Q: What chemical problem does this site pose?

A: The target is a putative pre-16S rRNA nuclease from Bacillota, possibly a single domain of it. The site mixes greasy and charged side chains across helices, strands and loops, so a binder must bury the former without stranding the latter. Every structure and outcome here is computed, and none is measured.

Q: The target sequence is MSRVMGVDFGDVRTGIALSDPSGFLASTLCTITETDMKKVAAQVAALAAQHAVSAIVIGYPKNMNNTLGPRVEKTLAFRDELAGLTGCELVLRDERCTTISATRQLNDTNTRGKKRKAVLDAVAATIILQDYLDSMAR

The starting antibody Fv, numbered sequentially along each chain, is VH: EVQLVESGGGLVQPGGSLRLSCAASGLTLSDYTMSWVRQAPGKGLEWVSVFRDSGRTRNADSVKGRFTISRDNSKNTLYLQMNSLRAEDTAVYYCARFDYLHYFDVWGQGTTVTVSS VL: DIQMTQSPSSLSASVGDRVTITCRASQSIGIWVNWYQQKPGKAPKLLIYAADFLESGVPSRFSGSGSGTDFTLTISSLQPEDFAIYYCQEGFTEGGEITFGPGTKVDIK

Predicted complex (target, then binder):
Amino acid sequence: MSRVMGVDFGDVRTGIALSDPSGFLASTLCTITETDMKKVAAQVAALAAQHAVSAIVIGYPKNMNNTLGPRVEKTLAFRDELAGLTGCELVLRDERCTTISATRQLNDTNTRGKKRKAVLDAVAATIILQDYLDSMAR
Amino acid sequence: EVQLVESGGGLVQPGGSLRLSCAASGLTLSDYTMSWVRQAPGKGLEWVSVFRDSGRTRNADSVKGRFTISRDNSKNTLYLQMNSLRAEDTAVYYCARFDYLHYFDVWGQGTTVTVSS
Amino acid sequence: DIQMTQSPSSLSASVGDRVTITCRASQSIGIWVNWYQQKPGKAPKLLIYAADFLESGVPSRFSGSGSGTDFTLTISSLQPEDFAIYYCQEGFTEGGEITFGPGTKVDIK
């Protein structure tokens, strides 16, 4: 078994999560603060190599009416940059698949203070990865 | 107000079985990852088992094969079935909510299990 | 699995003293440490998460710091109600296991 990485790509802050080797729990790894998409992709690829990751799950932020917003276009461009830097399987995960429990837990975390932007970004990546891991076991 | 109430503790002989319950109010258990954490007399805290909101479960190595965590959504209750009990399983057992940042923010008051001949 | 140690194992201090408790992880865990207070006969209570974020309702005399392998919990001015055992816990969960430190007992004189 190998680890899976979760990525919540953002314009300034990109959240990174990592699974345990058995794929049971997603843990928060770090937040990358960087506006240059190519530099973000290089850092993600380096982290994936460092942790012997076999797959990278990238959040895919479709609108609730199934339309594609500008953020999806940036995410797809990021995925394309990353594809050139790693041999990992790249998986797009529709963020609309978030369960009610994940949404409630994210909301609880978001209300805990104003100094928590890096933590909030990391929580999002963790939720994305955890949702993926749970879907694979079913 | 969120509340977790454990029950089902007691005195049991080695090799015996016991089922613990954790009744929740003020939260819907199926929305959250829940866990059992125990504390032996005079000792520290030890994680025992986790039930993910998705239904996936994991036991600590110390209880693997002997303990089973489960949830009844209609009763909003978490369970811990403990089999093949040993003296070292003697502890106060807490039910706790475990979140995505991997901390325990809501705790019950605990139920005591004593494994003694 | 990650092993967590705490220092000291116990201490006694006077009301008003500054108290510092340390926690060390066997490998780097970033900022992902949580702190709990447990009073005699009571369940643990979350104080601090992610190294330095204070849980709602926790007095401001409690603070946390650290990253990597070394973390501290500080009580800036010890109060009589702070008599308790304090536990750290790693939130990195290597191998799917969740690990607590052995605890630090604080007695107030």
């Amino acid at each position: 078994m190998s680890r899976v990485m979760g990525v919540d790509f953002g314009d300034v802050r990109t959240g990174i999560a990592l699974s345990d080797p058995s794929g049971f729990l997603a843990s928060t790894l770090c937040t990358i603060t960087e506006t240059d998409m190519k530099k973000v992709a290089a850092q993600v690829a380096a982290l994936a190599a460092q942790h012997a990751v076999s797959a990278i799950v990238i959040g895919y932020p479709k609108n609730m009416n199934n339309t594609l917003g500008p953020r999806v276009e940036k995410t797809l461009a990021f995925r394309d940059e990353l594809a050139g830097l790693t041999g990992c399987e790249l998986v797009l995960r529709d963020e609309r698949c978030t369960t009610i429990s994940a949404t409630r837990q994210l909301n609880d975390t978001n209300t805990r203070g104003k100094k928590r932007k890096a933590v909030l970004d990391a929580v999002a990546a963790t939720i994305i990865l955890q949702d993926y891991l749970d879907s694979m076991a079913r | 107000e969120v509340q977790l109430v454990e029950s089902g503790g007691g005195l049991v002989q080695p090799g015996g079985s016991l089922r613990l319950s954790c009744a929740a109010s003020g939260l819907t258990l199926s929305d959250y990852t829940m866990s059992w954490v125990r504390q032996a007399p005079g000792k520290g805290l030890e994680w025992v088992s986790v039930f993910r909101d998705s239904g996936r479960t994991r036991n600590a190595d110390s209880v693997k094969g002997r303990f089973t965590i489960s949830r009844d959504n209609s009763k909003n209750t978490l369970y811990l079935q403990m089999n093949s009990l040993r003296a070292e399983d003697t502890a106060v057992y807490y039910c706790a909510r475990f979140d995505y940042l991997h901390y325990f923010d809501v705790w019950g008051q605990g139920t005591t299990v004593t494994v003694s001949s | 699995d990650i092993q967590m140690t705490q220092s000291p194992s116990s201490l006694s201090a006077s009301v008003g003293d500054r108290v510092t408790i340390t926690c060390r992880a066997s490998q780097s865990i970033g900022i992902w440490v949580n702190w709990y207070q447990q009073k005699p006969g009571k369940a643990p209570k979350l104080l601090i998460y992610a190294a330095d974020f204070l849980e709602s309702g926790v007095p401001s005399r409690f603070s946390g710091s650290g990253s990597g392998t070394d973390f501290t919990l500080t009580i800036s001015s010890l109060q009589p109600e702070d008599f308790a055992i304090y536990y750290c816990q790693e939130g990195f969960t290597e191998g799917g296991e969740i690990t607590f430190g052995p605890g630090t007992k604080v007695d107030i004189k």

That is our initial template, the best design so far, against which mutations are compared. Which direction does binding move with light phenylalanine 92 to leucine?

A: Predicted binding stays about flat. Both residues hydrogen-bond to target Ser27 through the backbone, which probably explains why the swap is tolerated. The template stays.

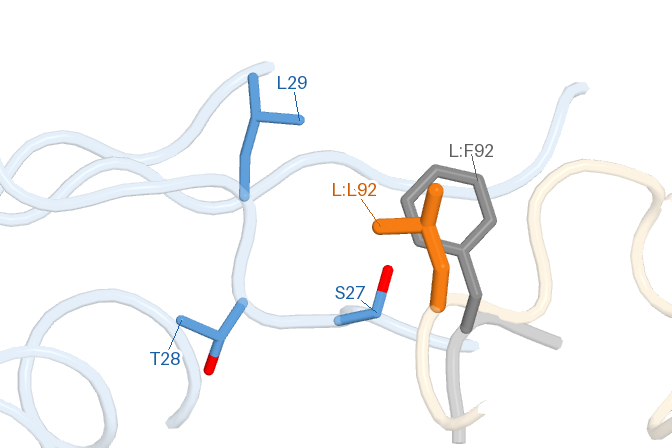
Light phenylalanine 92 to leucine by target Ser27, Thr28 and Leu29, with the old side chain gray, the new one orange and the target blue. In every panel, a dashed line is a polar contact in that particular model; some don't hold up in repeat predictions, and the text doesn't count them.

Q: Would heavy arginine 56 to glycine, with light phenylalanine 92 to aspartate, be worth keeping?

A: No, predicted binding declines sharply. Heavy Arg56 forms a salt bridge with target Asp134, hydrogen-bonds to the Gly23 and Phe24 backbone, and rests against Phe24 and Ala137. Glycine cannot do those jobs, but the design has no reliable pose, and the aspartate may share the blame.

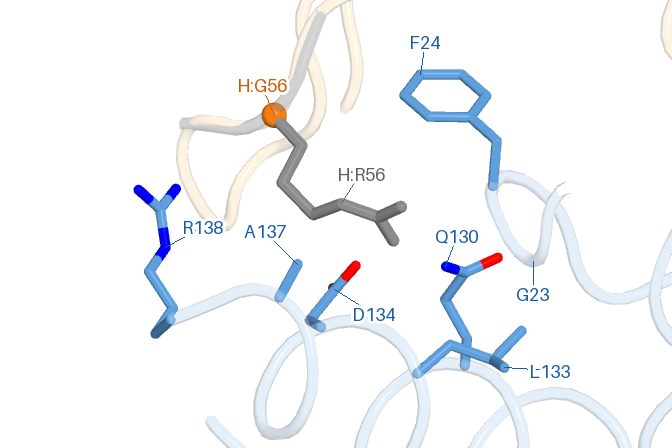
Heavy arginine 56 to glycine, laid onto the template's pose, near target Gly23, Phe24, Asp134 and Ala137.

Q: Does binding get worse or better with heavy tyrosine 100 to phenylalanine?

A: Most likely neither, by the prediction, so the template stands. The tyrosine lies against target Ala102, Gln105, Ile127 and Gln130, while phenylalanine meets Val123 and Ile127. The hydroxyl appears dispensable.

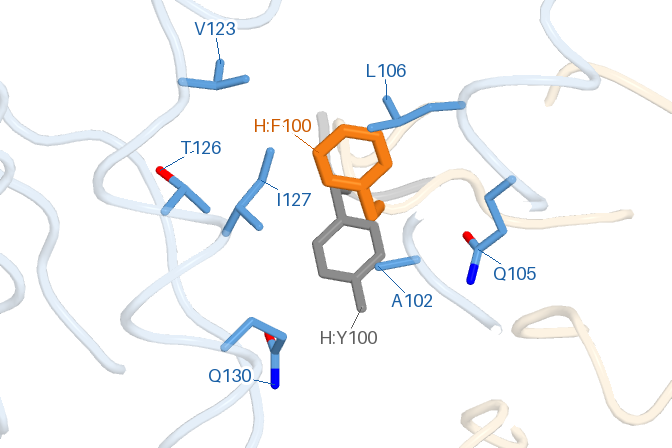
Heavy tyrosine 100 to phenylalanine among target Ala102, Gln105, Val123, Ile127 and Gln130.

Q: Should I prioritize heavy arginine 52 to aspartate?

A: No, predicted binding falls steeply. The arginine touches target Phe24 and Gln130 and pairs with Asp134. No dependable pose emerges for the design; reversing the charge plausibly turns that attraction into repulsion.

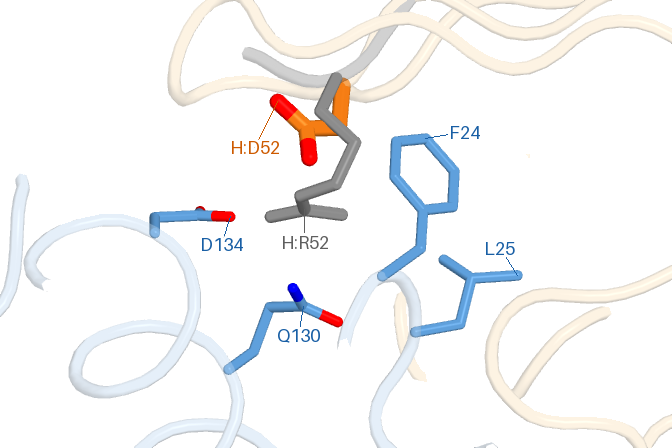
Heavy arginine 52 to aspartate, laid onto the template's pose, near target Phe24, Gln130 and Asp134.

Q: Which way does binding move with light threonine 93 to glycine?

A: Upward in the prediction, making this the template. Threonine contacts target Leu25 and hydrogen-bonds to Ser27, whereas glycine only grazes them. However, heavy His102 and light Ile98 now reach Leu25, and the light Gly96 backbone hydrogen-bonds to target Asp20. Extra room or flexibility may let the neighbours settle closer.

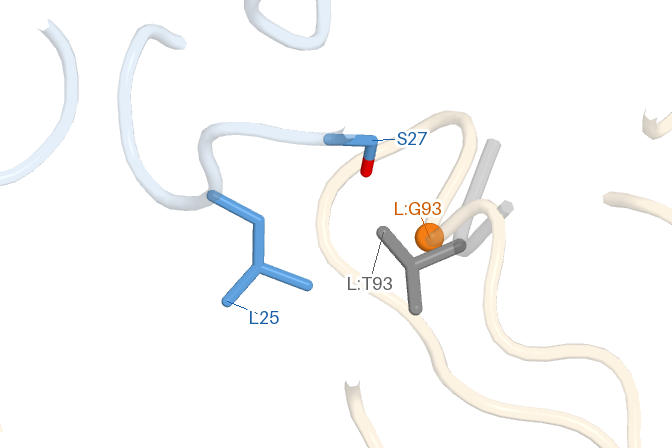
Light threonine 93 to glycine beside target Leu25 and Ser27.

Q: Would heavy leucine 101 to valine, with light glycine 96 to serine, be worth adopting?

A: No, modelled binding drops heavily. The leucine sits against target Thr109 and Val123, and the shorter valine hardly reaches Val123. The serine loses glycine's backbone bond to Asp20, and light Ile98 leaves Leu25. Either mutation could be responsible.

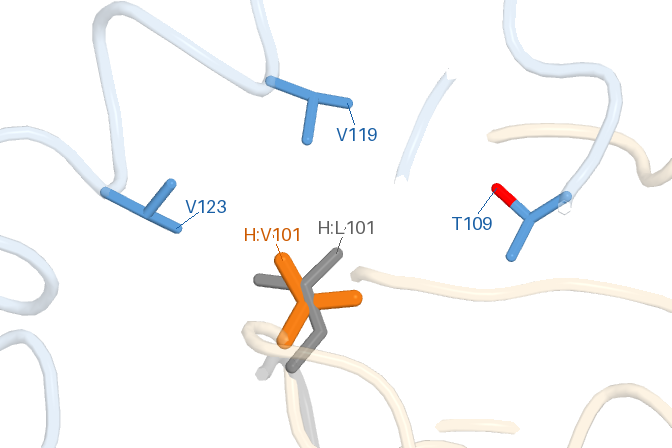
Heavy leucine 101 to valine near target Thr109, Val119 and Val123.

Q: Is binding worse or better with heavy serine 30 to valine?

A: Neither is expected, and the template is unchanged. Neither residue makes lasting contact with the target, so the added greasy surface seems to have nothing to cover.

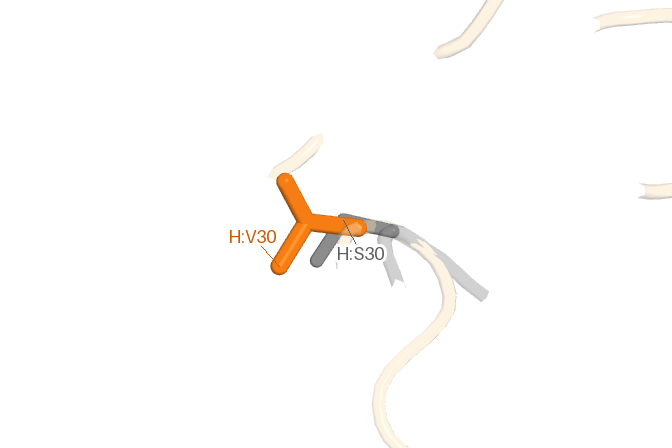
Heavy serine 30 to valine, with no target residue close enough to draw.

Q: Should I prioritize heavy aspartate 99 to phenylalanine, with light phenylalanine 92 to tryptophan?

A: Yes, predicted binding rises, and both enter the template. The aspartate only brushes target Thr109, while its replacement leans on Arg104. Light Trp92 keeps the contacts with Ser27 and extends to Leu18 and Leu29. Both rings plausibly bury more surface, though their contributions cannot be separated.

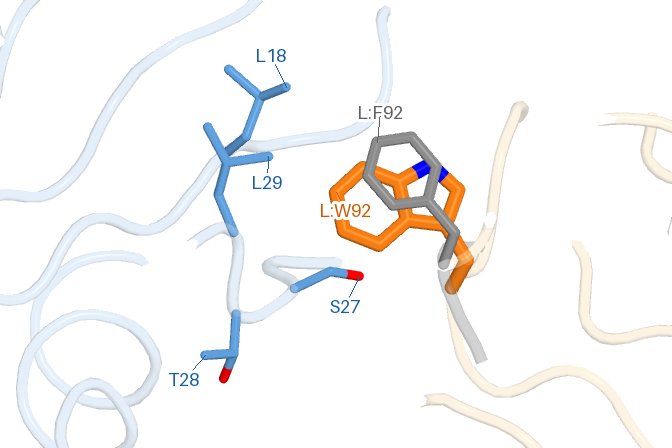
Light phenylalanine 92 to tryptophan by target Leu18, Ser27 and Leu29.

Q: Where does light isoleucine 98 to proline take binding?

A: Far downward in the model, so it is dropped. Isoleucine covers part of target Leu25, while proline has no stable contact and the binder shifts. Lost hydrophobic contact and a constrained loop backbone are both possible causes.

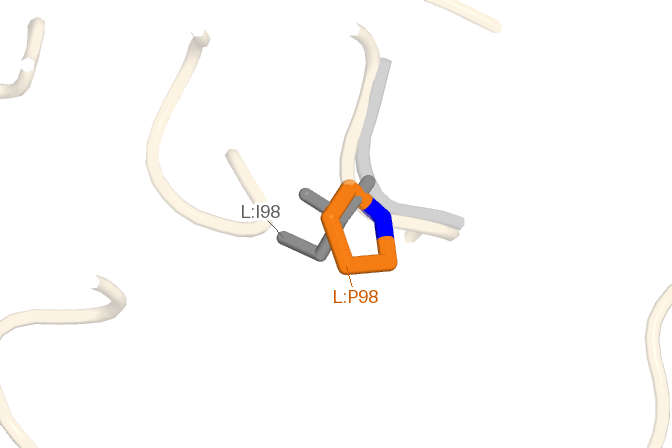
Light isoleucine 98 to proline, with the old binder laid onto the new pose and no target residue close enough to draw.

Q: Would heavy aspartate 31 to glycine, with light glycine 93 to asparagine, be worth keeping?

A: No, computed binding declines greatly. Heavy Asp31 touches target Ile100 and shares a backbone hydrogen bond with Ser101; glycine merely skims Gln105. Light Asn93 contacts Leu25, but the pose moves. Restoring a side chain there may undo glycine's benefit, although the heavy mutation clouds that reading.

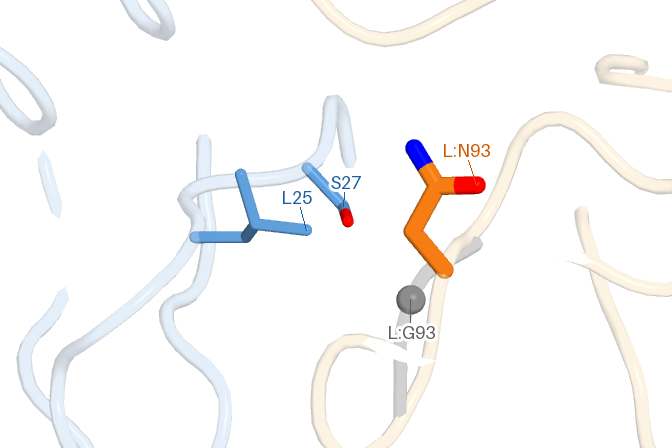
Light glycine 93 to asparagine beside target Leu25 and Ser27.

Q: Does binding get worse or better with heavy tyrosine 32 to leucine plus heavy tyrosine 103 to phenylalanine?

A: Much worse, the prediction says, so neither is kept. Heavy Tyr32 rests on target Ser101, whereas leucine meets Gln105 in a shifted pose. Heavy Phe103 lacks the hydroxyl and loses the hydrogen bond to Gln105. Both tyrosines may help position the binder.

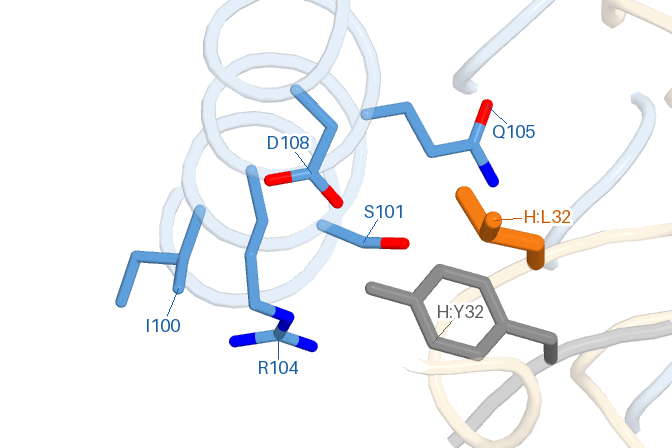
Heavy tyrosine 32 to leucine near target Ile100, Ser101 and Gln105.

Q: Should I prioritize heavy tyrosine 100 to aspartate?

A: No, expected binding falls a long way. In this template the tyrosine spans target Ser101, Ala102, Gln105, Ile127 and Gln130, with a backbone bond to Gln105. Aspartate retains only Gln130. Since phenylalanine is tolerated, this partly greasy patch seems to suit a large ring over a short, charged group.

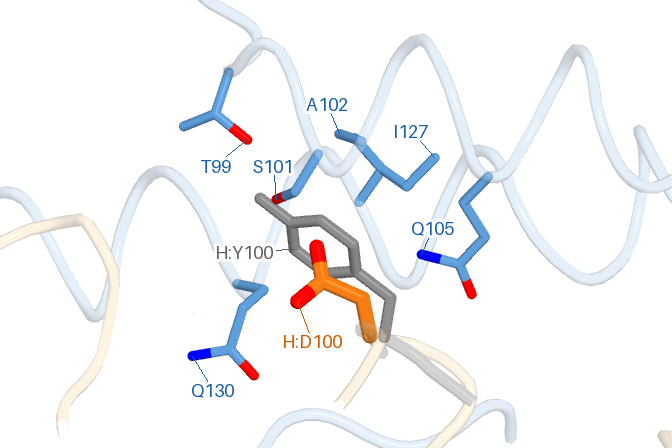
Heavy tyrosine 100 to aspartate among target Ser101, Ala102, Gln105, Ile127 and Gln130.

Q: Which direction does binding move with light glycine 30 to isoleucine?

A: Upward, as modelled, and this becomes the template. Glycine has no consistent contact, while isoleucine reaches target Leu29. Burying these greasy side chains together apparently outweighs a lost hydrogen bond between heavy Asp53 and target Thr99.

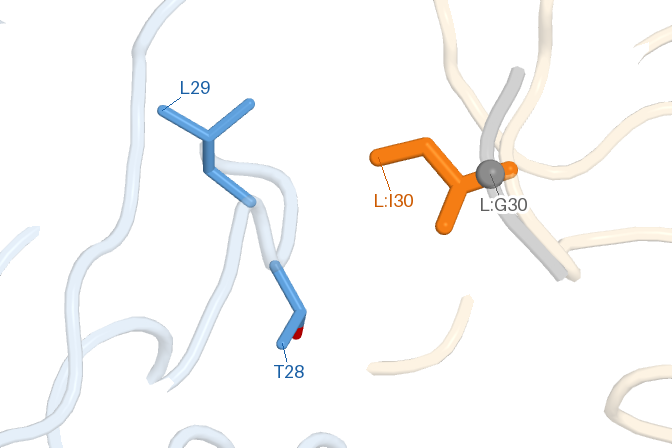
Light glycine 30 to isoleucine beside target Thr28 and Leu29.

Q: Would heavy tyrosine 32 to phenylalanine, with light glycine 95 to proline, be worth adopting?

A: No, predicted binding declines severely. The tyrosine lies on target Ile100 and Ser101, and the glycine grazes Asp20, Pro21 and Ser22. Proline may distort the loop, or the hydroxyl may matter, but without a trustworthy pose the contacts cannot decide.

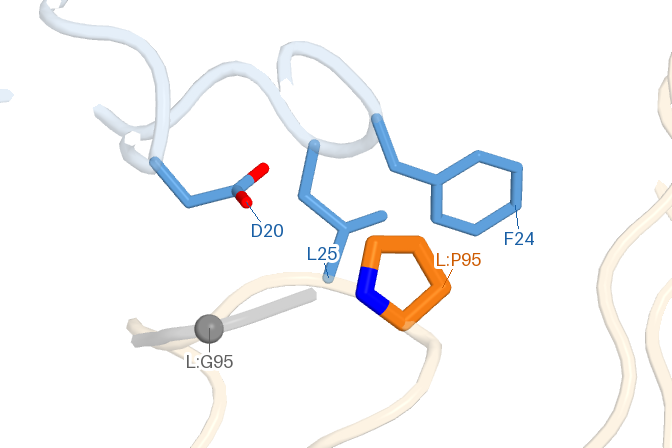
Light glycine 95 to proline, laid onto the template's pose, near target Asp20, Phe24 and Leu25.

Q: Is binding worse or better with heavy histidine 102 to asparagine?

A: Worse, by the prediction, so histidine stays. Asparagine preserves the hydrogen bond to the target's Ala26 backbone and adds one to Ser27, but loses the ring's packing against Leu25 and Ser27. That packing seems worth more than the added bond.

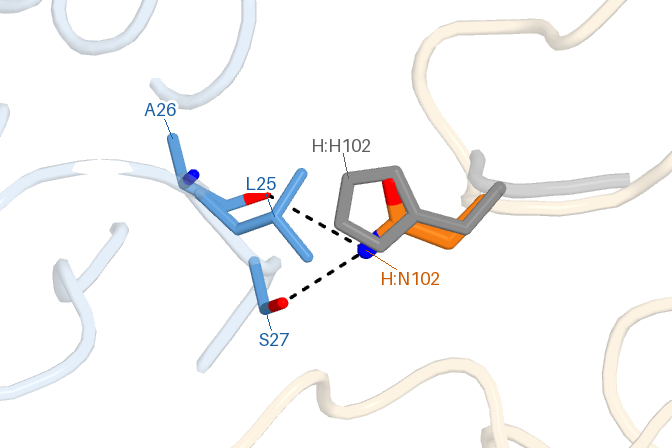
Heavy histidine 102 to asparagine by target Leu25, Ala26 and Ser27.

Q: Which design is best overall?

A: The one carrying heavy aspartate 99 to phenylalanine, light glycine 30 to isoleucine, light phenylalanine 92 to tryptophan and light threonine 93 to glycine. It is predicted to bind far better than the start, with a confidently modelled interface.

Its sequence is VH: EVQLVESGGGLVQPGGSLRLSCAASGLTLSDYTMSWVRQAPGKGLEWVSVFRDSGRTRNADSVKGRFTISRDNSKNTLYLQMNSLRAEDTAVYYCARFFYLHYFDVWGQGTTVTVSS VL: DIQMTQSPSSLSASVGDRVTITCRASQSIIIWVNWYQQKPGKAPKLLIYAADFLESGVPSRFSGSGSGTDFTLTISSLQPEDFAIYYCQEGWGEGGEITFGPGTKVDIK

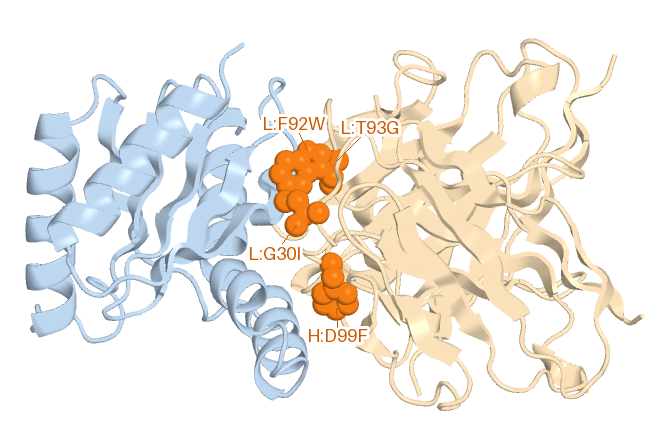
The final complex, with the target pale blue, the binder pale orange and side chains that differ from the start as orange spheres.

Q: What does this target want from a binder?

A: The predictions favor hydrophobic cover for its strands: light Ile30 on Leu29, heavy His102 and light Ile98 on Leu25 and, with less certain credit, light Trp92 across Leu18 and Leu29. On the helices they favor an aromatic ring at heavy 100 against Ile127, and possibly heavy Phe99 against Arg104. Target Asp134 suits positive partners, heavy Arg52 and probably Arg56. Light 93 does best as glycine.

They disfavor aspartate at heavy 52 or 100, asparagine at heavy 102 and proline at light 98. Evidence from paired mutations also suggests leaving heavy Asp31, Tyr32, Leu101 and Tyr103, and light Gly95 and Gly96, alone. Added greasy side chains appear to pay only where they reach the target.